User: Which surface does this nanobody cover on its target, an HPt domain-containing protein from Cytophagales?

Target: MQQSLDLTYLKTLMSEDENLVNRFLTIFKTQCPQQLEELRTHLLNEDWASLSTVAHSMKTQFTYLSVESLAAQAIEIETLADEGNTDIISDKIASFEKGCRSLLASVP

Starting nanobody: QVQLQESGGGLVQAGGSLRLSCKASGIDFDDFLFTWYRQAPGKERELVALILSPGFGVTVDSVKGRFTISRDNVQNTVYLEMNNLKPEDTAVYYCNARRATTREQYWGQGTQVTVSS

The predicted pose of the binder on its target:
């Protein structure tokens, strides 16, 4: 089950500078797990405002990386937190984390 | 109406420092990726640094370790801190904002940086 990033947009944005793309991906590989841990912490603390903020940031990041499925999941989590519809948010975060970790495993 | 206003350029001696600012108005600042470009006389505009979110910025090899890009989402401002400046850094520096969803772009007017020997 390998889904690689579509780096076409990122490469265009970075003028085909492979070193710059690699640095960007290195930062992403560090930040994404931290953000996932922040989501879990905010979920456990029922800090919906902070959870929404992290989800918003992750939505923006996946949008720039052209990972539309994960961007959409981040939008849903953000919306659920903002609306106070928290009955299913734990399940949505669990699915989102699984998708993010699968993507991270495919990044060289 | 989206507007980007660069400031902080000027004349500086080699080895010196400058901090460029790019103040954005008329946008949902958090939805934009910001990039600094520069254009030296007779050369093509080139990418210098780009920032996606606080802590998620990168710089090209030629300025790595000397330039730092950052953003303040409360002040709606992007910064480029330039240290150990060299004459080859002489250029007009442009701020660019790109919306993630539509990929529409906006440009500032540019600010001149001149590094003398």
């Amino acid at each position: 089950m390998q889904q690689s990033l579509d780096l076409t947009y990122l490469k265009t944005l970075m003028s085909e500078d492979e070193n710059l793309v690699n640095r960007f991906l290195t930062i992403f590989k560090t930040q994404c797990p931290q953000q996932l841990e922040e989501l879990r912490t905010h979920l456990l603390n029922e800090d919906w405002a902070s959870l929404s903020t992290v989800a918003h940031s992750m939505k923006t990041q996946f949008t720039y990386l052209s990972v539309e499925s994960l961007a959409a999941q981040a939008i849903e989590i953000e919306t659920l937190a903002d609306e106070g519809n928290t009955d299913i948010i734990s399940d949505k975060i669990a699915s989102f984390e699984k998708g993010c970790r699968s993507l991270l495993a495919s990044v060289p | 109406q989206v507007q980007l206003q660069e400031s902080g350029g000027g004349l500086v001696q080699a080895g010196g420092s400058l901090r460029l600012s790019c103040k954005a108005s008329g946008i949902d600042f958090d939805d934009f990726l910001f990039t600094w470009y520069r254009q030296a006389p007779g050369k093509e505009r080139e990418l210098v640094a780009l920032i996606l979110s606080p802590g998620f910025g990168v710089t090209v090899d030629s300025v790595k370790g000397r330039f730092t890009i950052s953003r303040d989402n409360v002040q709606n401002t992007v910064y480029l801190e330039m240290n150990n400046l060299k004459p080859e850094d002489t250029a007009v520096y442009y701020c660019n904002a790109r919306r993630a969803t539509t990929r529409e772009q906006y440009w500032g007017q540019g600010t001149q940086v001149t590094v003398s020997s």

Expert: It covers a mostly helical face. Target L13, M14, L20, F24, I27, F28 and Y64 form a hydrophobic patch, bordered by polar R23, Q31 and Q61. The binder's CDR2 supplies much of the contact, helped by CDR1, CDR3 and the framework. Numbering runs sequentially along each chain, without an antibody scheme. All structures and outcomes here are computed predictions, not assay results.

User: In the binder's CDR2, L52 rests against target F24, Q61 and Y64, and S53 hydrogen-bonds to Q61. Does predicted binding get worse or better with L52→V + S53→N?

Expert: Better, most likely, so this becomes the running best. V52 keeps target F24 and Y64, while N53 hydrogen-bonds to T60, Q61 and the S57 backbone. Binder D30 also gains a backbone hydrogen bond to target H56. The longer amide may reach more polar partners, though either mutation could be responsible.

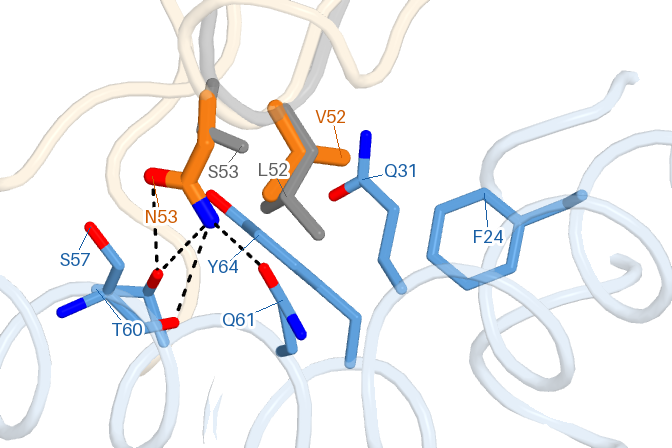
L52→V + S53→N near target F24, S57, T60, Q61 and Y64, with old side chains gray, new ones orange and target residues blue. The close-ups each come from a single predicted structure, whose polar contacts are dashed; the text goes by what most predictions agree on, which may be fewer bonds.

User: Binder G55 makes a backbone hydrogen bond to target Q31. Would G55→K tighten or loosen the modelled grip?

Expert: Loosen it, by prediction, so glycine stays. That bond survives, but binder N53 loses its bonds to target S57 and T60. A side chain here may disturb the CDR2 turn.

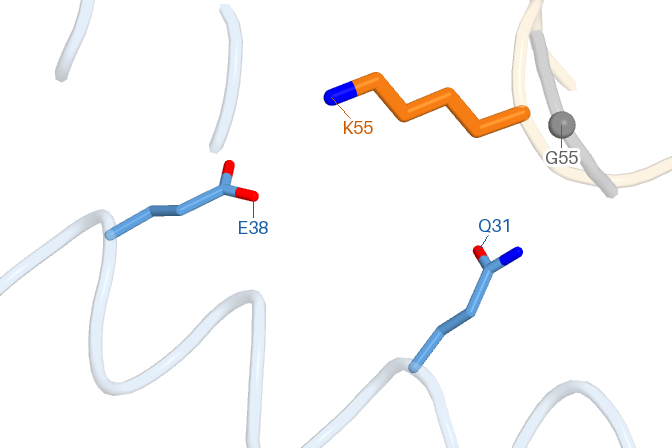
G55→K with target Q31 and E38.

User: Binder F56 contacts target F24, I27, F28, Q31 and Q61, while R99 in CDR3 only grazes Y9. Predict the consequence of F56→L + R99→S for target engagement.

Expert: Probably stronger engagement, and both carry forward. L56 keeps the hydrophobic partners, target F24, I27 and F28, while S99 just brushes Y64. Binder V52 gains contact with target Q61, and binder A100 a backbone hydrogen bond to Y64. Leucine may fit the patch more comfortably, but the mutations are not separated.

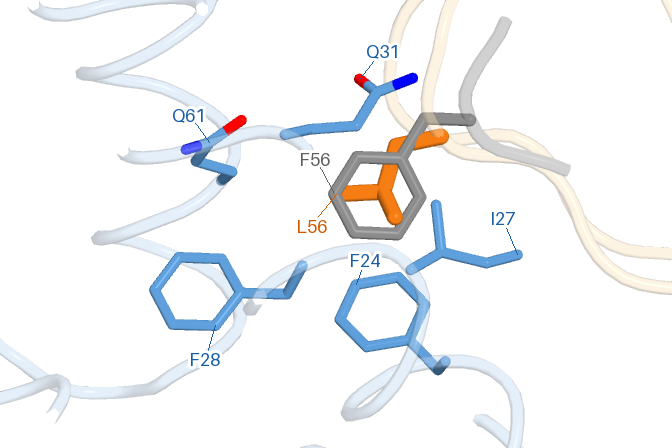
F56→L with target F24, I27, F28, Q31 and Q61.

User: Binder G57 hardly touches target I27. What would you expect G57→P to do to binding strength, if anything?

Expert: Probably weaken it greatly, so it is dropped. P57 is just as marginal, and binder V58 loses contact with target R23. That small change explains little; proline's ring may forbid a backbone shape that glycine allows.

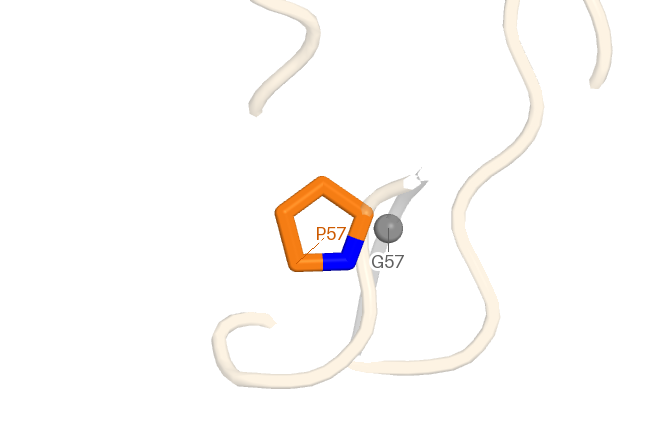
G57→P, with no target residue close enough to be drawn.

User: The backbone of binder T59 hydrogen-bonds to target R23. Is predicted binding worse or better with T59→W?

Expert: Worse, most likely, and threonine stays. W59 loses the bond and only skims target L20 and R23. The bulky ring seems to find little useful surface to bury.

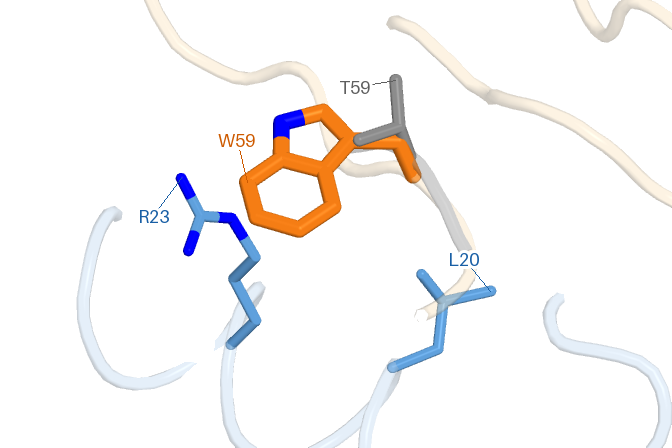
T59→W with target L20 and R23.

User: In CDR1, binder L33 lies against target Y64 and bonds to it through the backbone. Would L33→V tighten or loosen the modelled grip?

Expert: It is predicted to loosen it, so leucine stays. V33 still touches target Y64, but the hydrogen bond goes, as does binder V52's contact with that ring. A shorter side chain branched near the backbone may seat the tyrosine less well.

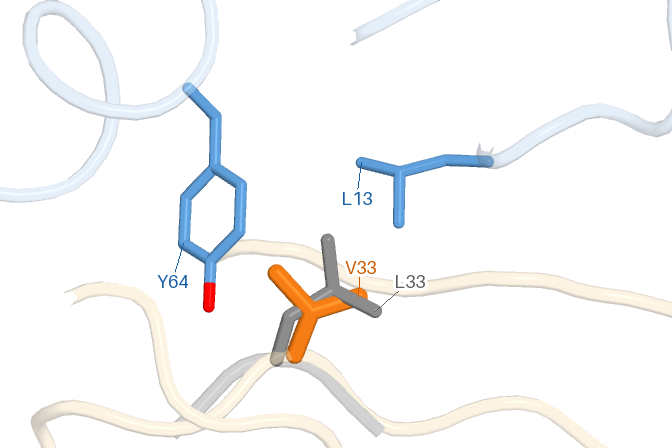
L33→V with target L13 and Y64.

User: Binder D30 touches target H56 and makes a backbone hydrogen bond to it, as T59 does to R23. Predict the consequence of D30→F + T59→W for engagement.

Expert: Probably far weaker engagement, and neither is kept. F30 touches target H56 without the bond, while W59 here keeps its bond to R23. Since T59→W alone costs less, D30→F likely adds to the loss, perhaps because this edge suits a small polar residue.

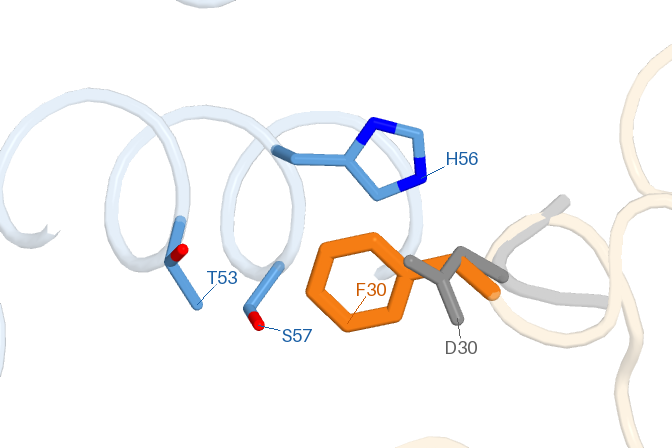
D30→F with target T53, H56 and S57.

User: Binder N53 now hydrogen-bonds to target Q61, and G55 sits at the fringe of I27 and Q31. What would you expect N53→S + G55→H to do to binding?

Expert: Probably weaken it sharply, so the running best stands. S53 still bonds to target Q61 and H55 leans on Q31, so the contacts do not explain the drop. Losing glycine may strain the turn, but serine could share the blame.

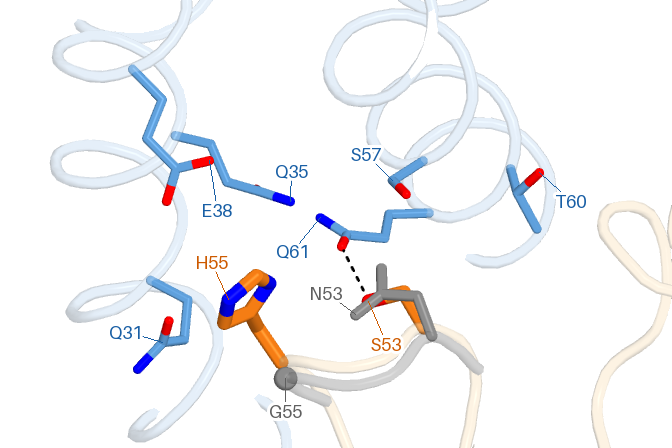
N53→S + G55→H with target Q31, Q35, S57, T60 and Q61.

User: Binder D30 has its backbone bond to target H56, and binder L56 nestles against F24, I27 and F28. Does predicted binding get worse or better with D30→M + L56→V?

Expert: Worse, most likely, and both are discarded. M30 touches target H56 but loses the bond, as phenylalanine does. V56 appears too short to reach target F28. Either loss could matter.

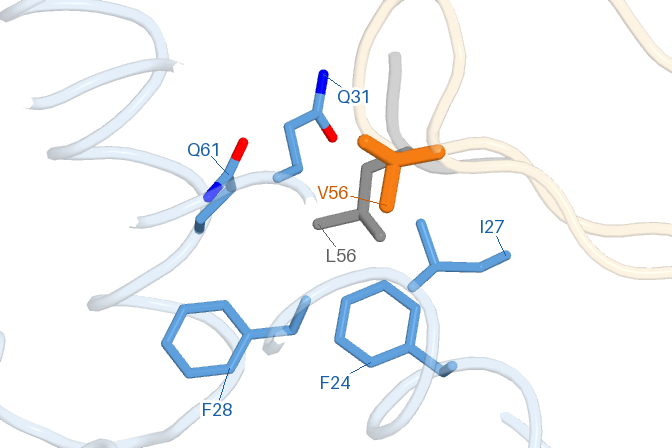
L56→V with target F24, I27, F28, Q31 and Q61.

User: With binder L33 against target Y64 and L56 on the hydrophobic patch, would L33→I + L56→F tighten or loosen the modelled grip?

Expert: Loosen it, in the prediction, so both leucines stay. I33 keeps its hold on target Y64, and F56 adds Q31 and Q61. However, binder V52 loses target Q61 and Y64, and binder L50 loses L13. The ring, the altered branching or both may push neighbours out of place.

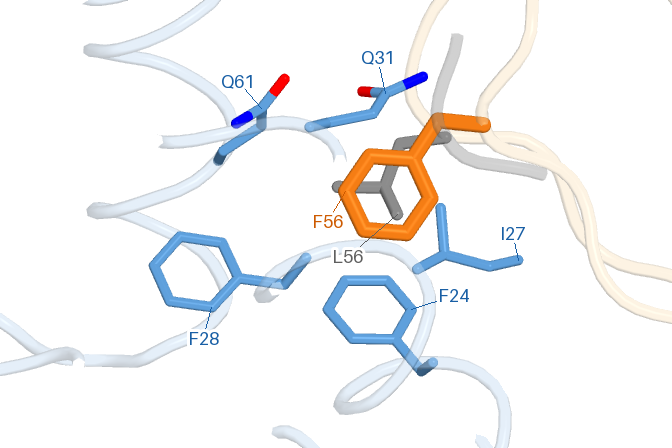
L56→F with target F24, I27, F28, Q31 and Q61.

User: In CDR3, binder S99 brushes target Y64, and R103 rests on Y9. Predict the consequence of S99→R + R103→L for engagement.

Expert: Probably weaker engagement, so neither carries forward. R99 only grazes target Y9 and Y64, and L103 makes no lasting contact. Arginine's reach to Y9 may be what is missed, though the change at 99 could contribute.

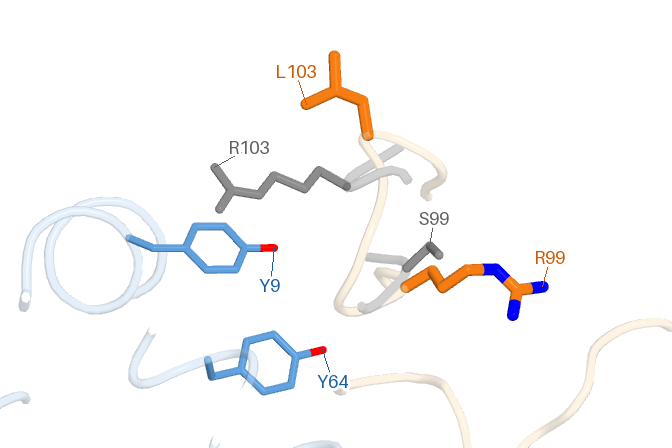
S99→R + R103→L with target Y9 and Y64.

User: Binder R98 contacts target L13 and makes a backbone hydrogen bond to Y64. What would you expect R98→V to do to binding?

Expert: Probably strengthen it, giving a new running best. V98 keeps both interactions, and binder L50 gains contact with target F24. A compact nonpolar side chain plausibly suits target L13 better than a long, charged one, and the backbone bond does not need arginine.

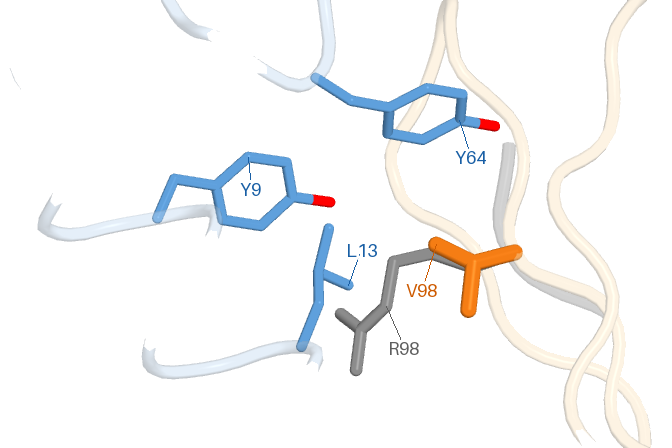
R98→V with target Y9, L13 and Y64.

User: Binder T59 still bonds to target R23 through its backbone. Is predicted binding worse or better with T59→S?

Expert: Most likely neither, and threonine is retained. S59 makes the same bond, suggesting that threonine's methyl group contributes little.

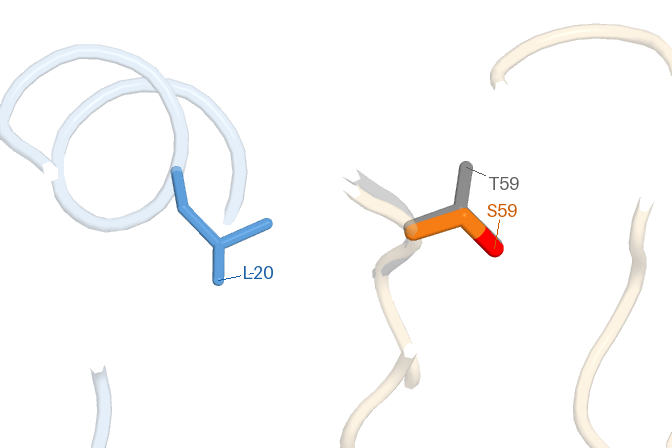
T59→S with target L20.

User: In the running best, binder N53 hydrogen-bonds to target Q31 and Q61. Would N53→K tighten or loosen the modelled grip?

Expert: It is predicted to loosen it greatly, so asparagine stays. K53 bonds to target Q31 but merely touches Q61. Binder D30 loses its bond to target H56, and binder L50 and L56 lose contacts too. A short amide that both donates and accepts hydrogen bonds probably fits between the glutamines better than a long, charged donor.

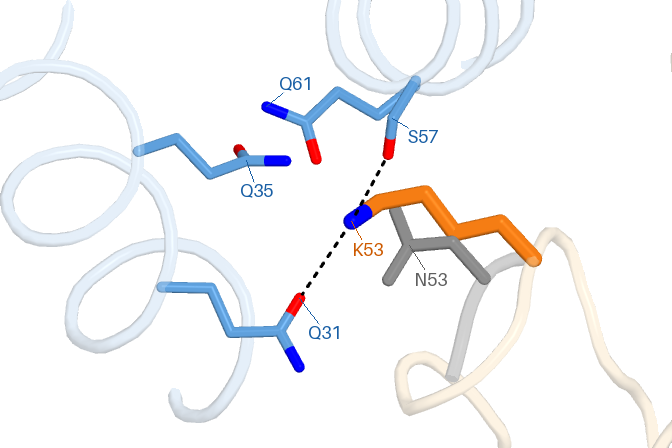
N53→K with target Q31, Q35, S57 and Q61.

User: Binder G55 scarcely meets target I27 and Q31, while L56 contacts F24, I27, F28 and Q61. Predict the consequence of G55→F + L56→V for engagement.

Expert: Probably much weaker engagement, and both are dropped. F55 spreads over target Q31, Q35, E38 and S57, a polar surface likely to offer a phenyl ring little. V56 again misses target F28, and binder N53 trades its Q31 bond for one to the S57 backbone. Neither mutation can be blamed alone.

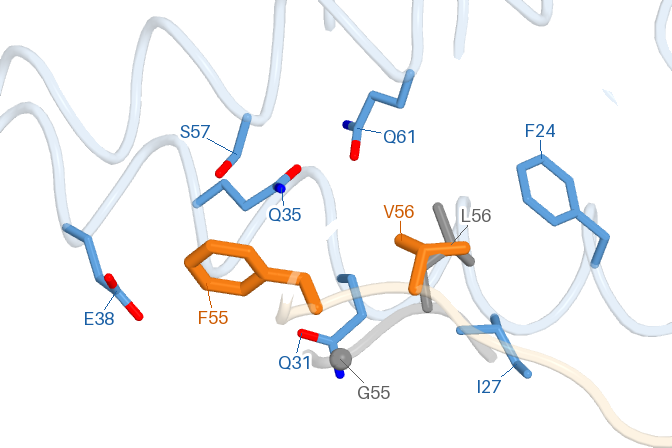
G55→F + L56→V with target F24, I27, Q31, Q35, E38, S57 and Q61.

User: Binder L56 sits on target F24, I27, F28 and Q61, with G57 just skirting I27. What would you expect L56→E + G57→N to do to binding?

Expert: Probably weaken it severely, so the running best stands. E56 leaves the hydrophobic patch and hydrogen-bonds to target Q31, while N57 remains marginal. The pose shifts, and binder L33 loses its bond to target Y64. A carboxylate is costly to bury, which may explain this, though losing glycine could also matter.

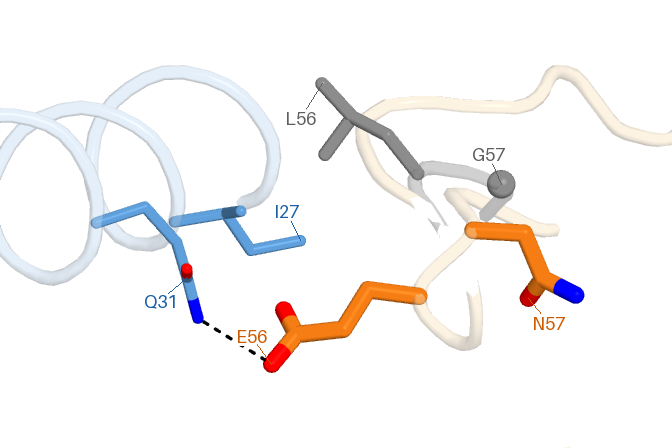
L56→E + G57→N with target I27 and Q31, the old binder laid onto the new pose.

User: Which design is best overall?

Expert: The one carrying L52→V + S53→N + F56→L + R98→V + R99→S. It is predicted to bind far better than the start, with a confidently modelled interface.

Final nanobody: QVQLQESGGGLVQAGGSLRLSCKASGIDFDDFLFTWYRQAPGKERELVALIVNPGLGVTVDSVKGRFTISRDNVQNTVYLEMNNLKPEDTAVYYCNAVSATTREQYWGQGTQVTVSS

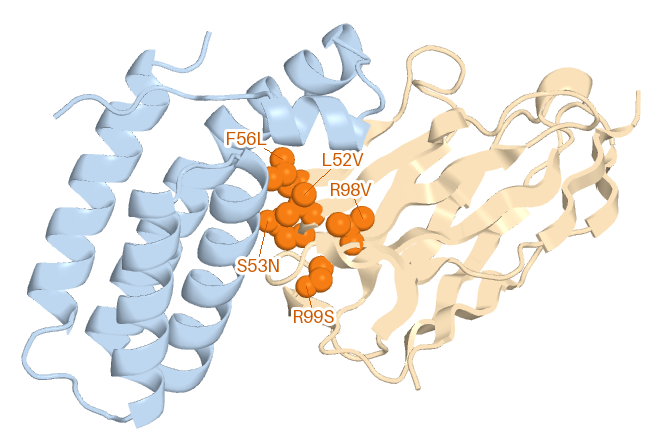
The whole final complex, with the target pale blue, the binder pale orange and side chains that differ from the start as orange spheres.

User: What does this target want from a binder?

Expert: The predictions favor modest aliphatic side chains over its hydrophobic patch: binder L56 on target F24, I27 and F28, V52 and L33 against Y64, and V98 on L13. Binder L47, L50 and V58 complete that cover, though they are never varied.

Around the rim, they favor short polar residues: binder N53 between target Q31 and Q61, D30 beside H56, and threonine or serine at 59, whose backbone bonds to R23. Binder R103 reaches target Y9, and the unvaried D31 and D61 form salt bridges with target K59 and R23.

They favor keeping glycine at binder 55 and 57, and disfavor lysine at 53, tryptophan at 59 and valine at 33. Hydrophobic residues at 30, and valine, phenylalanine or glutamate at 56, also look unfavorable, although that evidence comes only from paired mutations.